The target is muconolactone Delta-isomerase from Actinomycetes.

Target sequence: MEFLVRTENLLPPETSDETRERLRAAERERAQQLRAAGTLKRLWRVPGRNATVGLYEAEDPAVLHEALTSLPMWKWMDVRVEALATHPQER

Starting minibinder sequence: NKLSDEEKDKLFLDLLQILAEKGVNFDYKKLDRSIEKYKESNDDKYEREFIKLVYDMLAEGRQ

The predicted pose of the binder on its target:
Amino acid sequence: MEFLVRTENLLPPETSDETRERLRAAERERAQQLRAAGTLKRLWRVPGRNATVGLYEAEDPAVLHEALTSLPMWKWMDVRVEALATHPQER
Amino acid sequence: NKLSDEEKDKLFLDLLQILAEKGVNFDYKKLDRSIEKYKESNDDKYEREFIKLVYDMLAEGRQ
């Protein structure tokens, strides 16, 4: 099952530049691991916002939940999820 | 009957599956925060709040 995941990053503005860069680097590394595992299929930035759209593939909700909660910036994210089915024209 | 943390996790995942199967666009973080609060307090009040949140999400997704 595929999931469209919309995230908005709410990292506090008072976060030090050093901490912010460390978290961003860790986030990139985790996202690369999720791509290599086939869990994260595609990622977009939303222009003009600190927001991301991701296409995830997970066999069940537990796989999706682990993927999302393993992101280093999870606790500062607002996250919306919508499940997707294969469109007949994509078969 | 009070649910164990494992039973609360199963409840969360089961309801997440229902929301996904209904095609609801939902606030994932709000749902996660609600179940975590229920696990922290173990108070029936928060179980009712969690269930109400799921009902509200189902209604929102219909519009």

All structures and outcomes described here were computed from a structural model and, though plausible, have not been tested by experiment.

The first candidate carried K29R, exchanging one positive side chain for another in the binder's second helix. The starting design had no reliable placement on the target, so Lys29 had no assignable contacts. Predicted binding was weaker. The variant could not be placed reliably either, leaving the cause unclear.

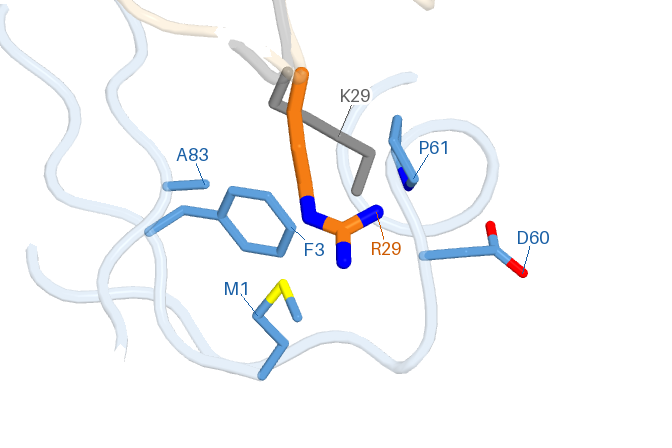
K29R near target Met1, Phe3, Asp60, Pro61 and Ala83, with the old binder laid onto the new pose, the old side chain gray, the new one orange and target residues blue. These views use one predicted model apiece and draw its polar contacts as dashes; the text counts only contacts that most of the models share.

F26V replaced an aromatic residue in the binder loop between the first two helices, its partners unknown, with a small branched one. Predicted affinity fell relative to the start. The binding mode remained uncertain and offered no explanation.

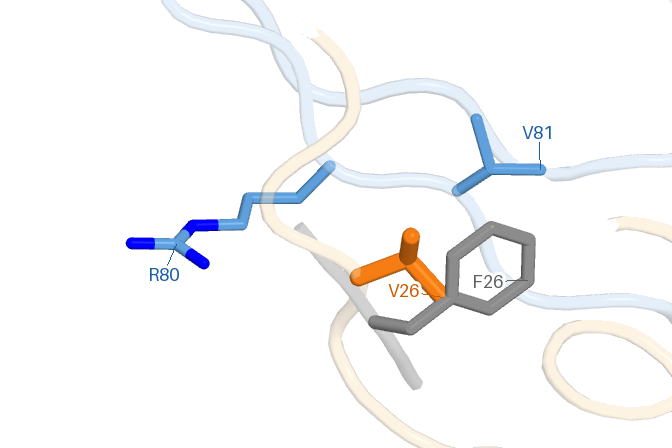
F26V beside target Arg80 and Val81.

L16A+Q17K+N25G shortened a leucine and added a positive charge in the binder's first helix, and removed a loop side chain. None of the old residues had defined contacts. The combination was predicted to weaken binding. Lost nonpolar surface or a more flexible loop could have mattered, but there was no dependable interface to confirm either.

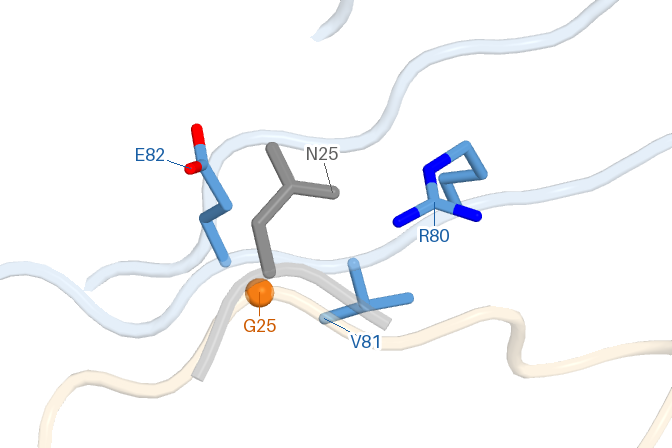
N25G with target Arg80, Val81 and Glu82.

N25W+Y28W+K29S put tryptophans into the binder's loop and second helix and shortened Lys29, again at positions without established partners. Predicted binding was weaker than for the start. The added aromatic bulk did not settle the binder onto a site.

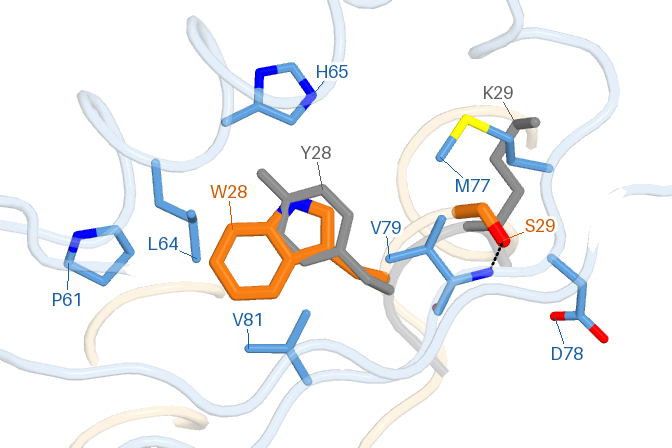
Y28W+K29S among target residues including Pro61, His65, Met77 and Val79.

D27Q+Y28K+E60W removed acidic groups from the binder's loop and third helix and traded a tyrosine for lysine. What the original residues touched was unknown. Predicted affinity fell, and with the docking still unresolved, the shift in charge could not be separated from the loss of the tyrosine ring.

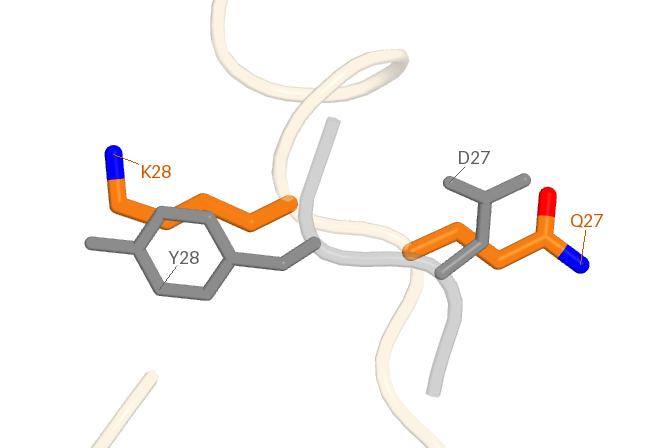
D27Q+Y28K, with the old binder laid onto the new pose and no target residue near enough to draw.

L13S+F26A+D32L took large nonpolar side chains from the binder's first helix and loop and added one to its second helix, all at positions with undetermined contacts. These changes were predicted to weaken binding. No trustworthy arrangement emerged to show why.

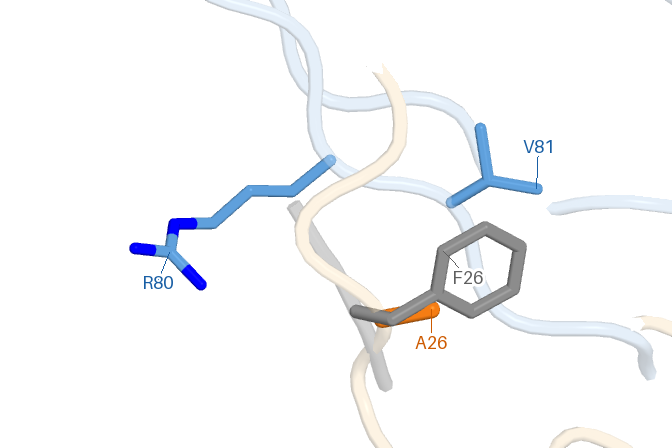
F26A next to target Arg80 and Val81.

N25D gave the binder's loop a negative charge with almost no change in shape. Asn25 had no known partner. Predicted binding was essentially unchanged, and the placement stayed ambiguous. The starting design remained the current lead.

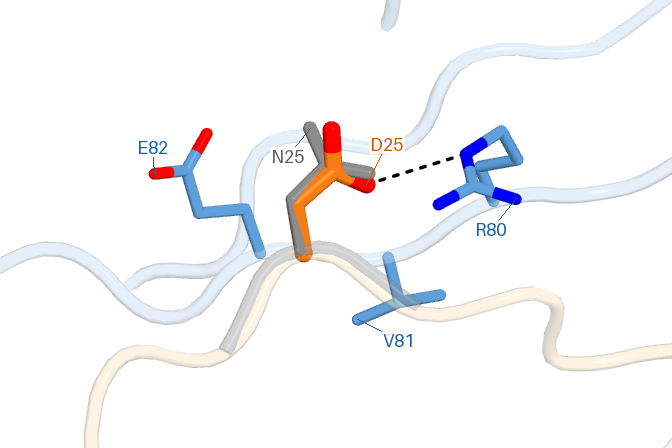
N25D near target Arg80, Val81 and Glu82.

L13Y+N25D+Y55E combined the same aspartate with a tyrosine in the binder's first helix and a glutamate in its third, replacing residues whose contacts were undefined. Predicted affinity rose sharply, and this candidate became the current lead.

The binder now had a well-defined position. Its Tyr13 lay against Pro61, Ala62 and His65 on a target helix. Its Asp25 formed a salt bridge and a backbone hydrogen bond with Arg80 on a target strand, although it also sat against the like-charged target Glu82. Binder Glu55 made no lasting contact. Since N25D alone had made little difference, at least one other change was needed. The broad ring of Tyr13 was a plausible contributor, but an indirect effect of Y55E could not be excluded.

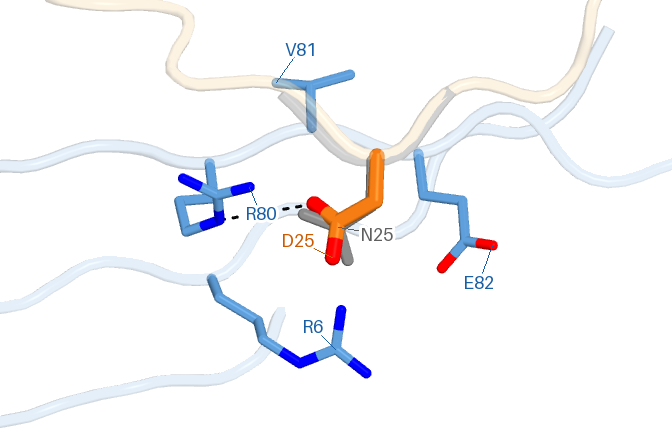
N25D with target Arg6, Arg80, Val81 and Glu82.

F12W+D25M+F26Y enlarged two of the binder's aromatic residues and made position 25 nonpolar. Phe12 had touched target His65, Asp25 had paired with target Arg80, and Phe26 had rested on target Val81 while sharing a backbone hydrogen bond with it. Predicted binding was much weaker.

Trp12 and Tyr26 kept their predecessors' contacts, while Met25 lay along target Arg80, Val81 and Glu82 without the polar bonds. Binder Asp27 picked up a salt bridge to Arg80, and binder Lys29 touched target Asp78 and Val79 but lost its backbone hydrogen bond to the latter. The bulkier residues may have fitted the target strand less well, though no single change could be blamed.

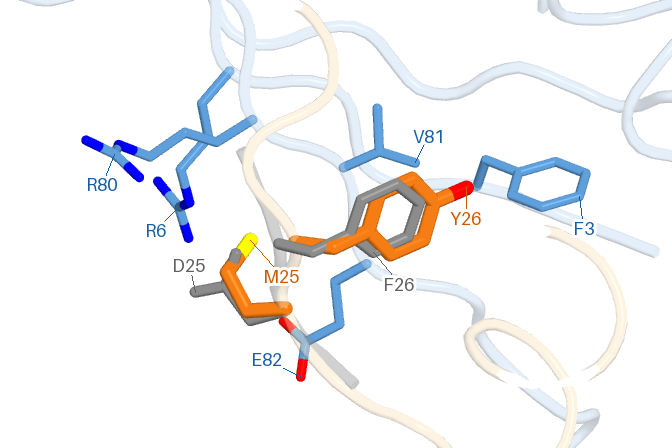
D25M+F26Y alongside target Phe3, Arg6, Arg80, Val81 and Glu82.

D32A trimmed an aspartate in the binder's second helix that had leaned on target Trp74. Predicted affinity held about level, and the change was not kept. Ala32 still reached Trp74, suggesting that this contact gained little from the carboxylate.

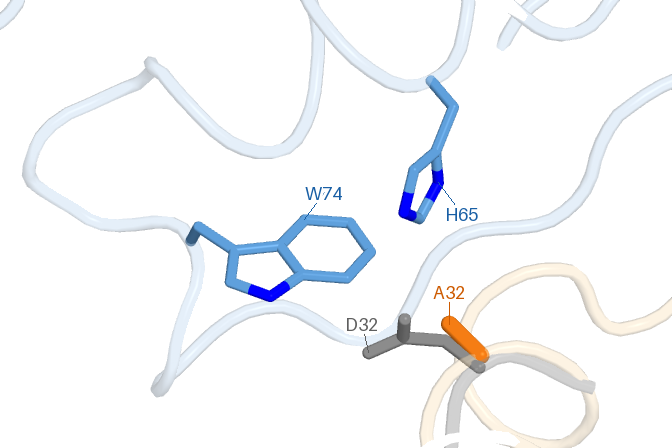
D32A near target His65 and Trp74.

L16V shortened a nonpolar residue in the binder's first helix that had been in contact with target Pro61. The change was predicted to strengthen binding greatly and entered the current lead. Val16 touched the same proline, so the contacts alone did not explain the gain. One possibility was that the more compact side chain let the binder and target helices sit together more comfortably around the rigid proline ring.

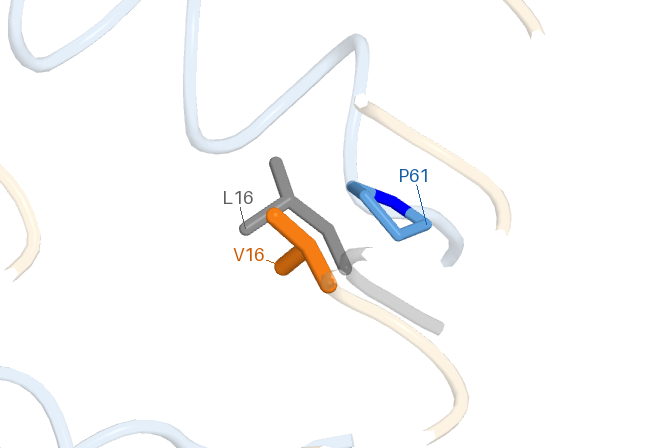
L16V beside target Pro61.

The next candidate was L15G+F26M+K29M. Binder Leu15 had no persistent target partner, and Phe26 lay against target Val81. Lys29 touched target Trp74, donated hydrogen bonds to the backbone of Trp74 and Met77, and paired its own backbone with that of target Val79. Predicted binding was stronger, and all three changes passed into the current lead.

Gly15 made no regular contact, and Met26 preserved both the packing and the backbone bond at Val81. Met29 kept the backbone pairing with Val79 and nestled against Trp74 and Met77, giving up the lysine's other hydrogen bonds. Binder Asp27 also came near target Asp78, a potentially repulsive pairing. Methionine may have suited the nonpolar patch because it offers much of lysine's reach without a charge to pull out of water, but its contribution was not isolated.

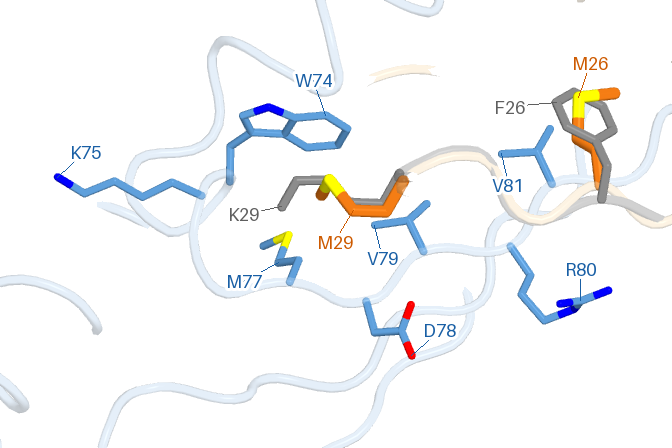
F26M+K29M with target residues including Trp74, Met77, Val79 and Val81.

D25V+M29K+D32Y removed two acids from the binder and restored the lysine. In the current lead, Asp25 formed salt bridges with target Arg6 and Arg80, Met29 contacted target Trp74 and Met77, and Asp32 also touched Trp74. Predicted binding stayed about the same, so the current lead was retained.

Val25 touched only target Glu82, losing the salt bridges but also the charge repulsion. Lys29 regained its hydrogen bonds to the Trp74 and Met77 backbone but lacked the pairing with target Val79, and Tyr32 spanned target His65 and Trp74. Gains and losses may have cancelled. In this setting, at least, the Asp25 salt bridges appeared dispensable.

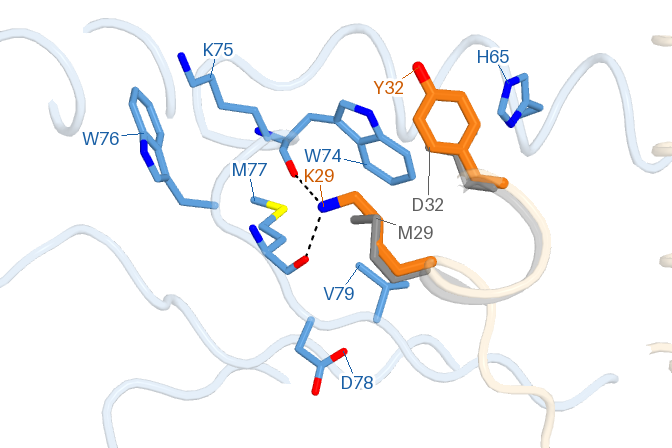
M29K+D32Y among target residues including His65, Trp74, Met77 and Val79.

D25L+Y28E+D32I made the same two aspartates nonpolar and placed an acid at binder position 28. Asp25 had engaged the target arginines, and Asp32 target Trp74. Tyr28 had been surrounded by target His65, Leu68, Trp74, Val79 and Val81, with a hydrogen bond to His65 and a backbone pairing with Val79. Predicted affinity fell steeply, and the binder no longer had a credible placement. Putting a charge into that largely nonpolar pocket was a likely cause, though the other changes may have contributed.

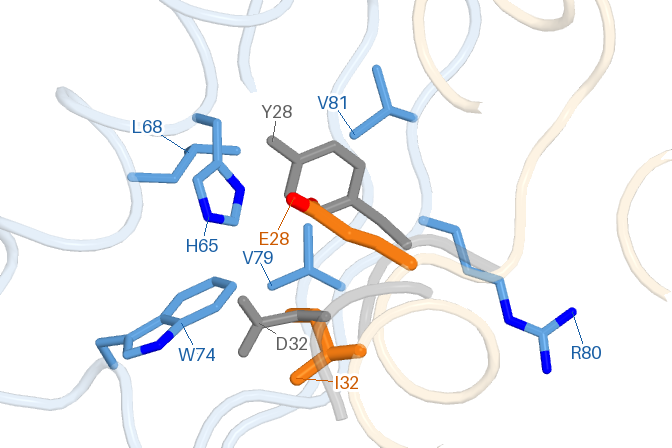
Y28E+D32I with target His65, Leu68, Trp74, Val79, Arg80 and Val81.

Q17Y+D25T+Y28S enlarged binder Gln17, which had touched target Pro61, and put small hydroxyl-bearing residues in place of the arginine-binding Asp25 and the pocket-filling Tyr28. Predicted binding was far weaker, and no new contacts could be assigned. Serine keeps a hydroxyl but has neither the reach nor the surface of tyrosine, so it probably left the pocket unfilled. Its effect was not tested separately.

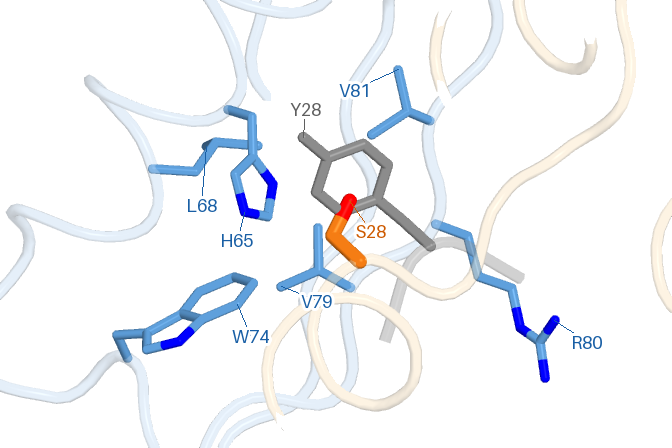
Y28S with target His65, Leu68, Trp74, Val79, Arg80 and Val81.

V16E+Q17K+D25E introduced charges at two binder positions that had rested on target Pro61, and lengthened the acid paired with target Arg6 and Arg80. The combination was predicted to weaken binding severely. The binder lost its defined position even though Tyr28 was still present. Charged groups may have been poor partners for the nonpolar proline, or the longer acid may have fitted badly between the arginines and target Glu82.

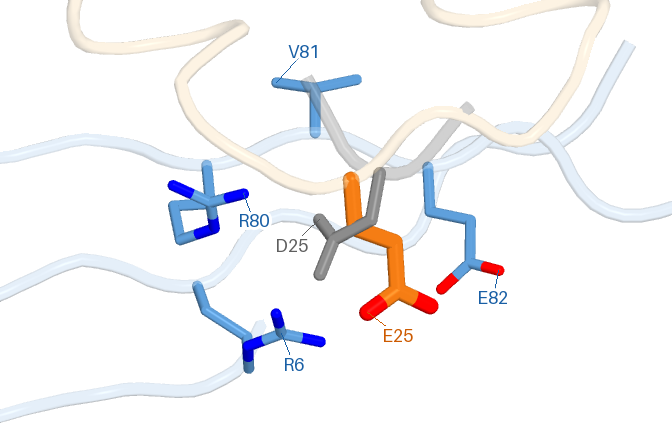
D25E near target Arg6, Arg80, Val81 and Glu82, with the variant laid onto the earlier design's pose.

The best design overall carried L13Y+L15G+L16V+N25D+F26M+K29M+Y55E. Its predicted binding was much stronger than that of the start, and its interface was modelled with confidence.

Final minibinder sequence: NKLSDEEKDKLFYDGVQILAEKGVDMDYMKLDRSIEKYKESNDDKYEREFIKLVEDMLAEGRQ

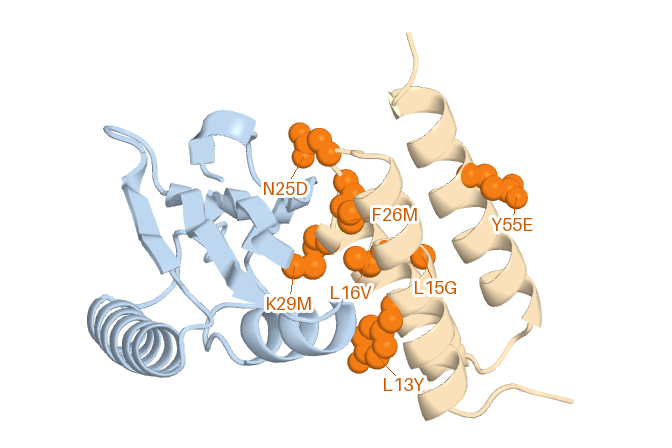
The whole final complex, with the target pale blue, the binder pale orange and the side chains that differ from the start as orange spheres.

Taken together, the predictions favored a binder that covered the target helix around Pro61 and His65 while pairing its backbone with the target strand at Val79 and Val81. On the binder's first helix, that meant aromatic rings at positions 12 and 13, a compact nonpolar residue at 16 and an uncharged glutamine at 17. Val16 was the only improvement traced to a single change. Binder Tyr28 joined the two target surfaces by filling the pocket between them, and every candidate that replaced it had weaker predicted binding, although each carried other changes too.

Around that pocket, the favored design used flexible, nonpolar methionines at binder positions 26 and 29, the first against target Val81 and the second against target Trp74 and Met77. Aspartate at binder position 25 complemented target Arg6 and Arg80, but was neither sufficient alone nor always necessary. Binder position 32 tolerated alanine and, in combination, tyrosine, while positions 15 and 55 had no evident part in the interface. The predictions argued against combinations that put a small or charged residue at 28, placed charges against target Pro61, or enlarged binder positions 12, 25 and 26 together.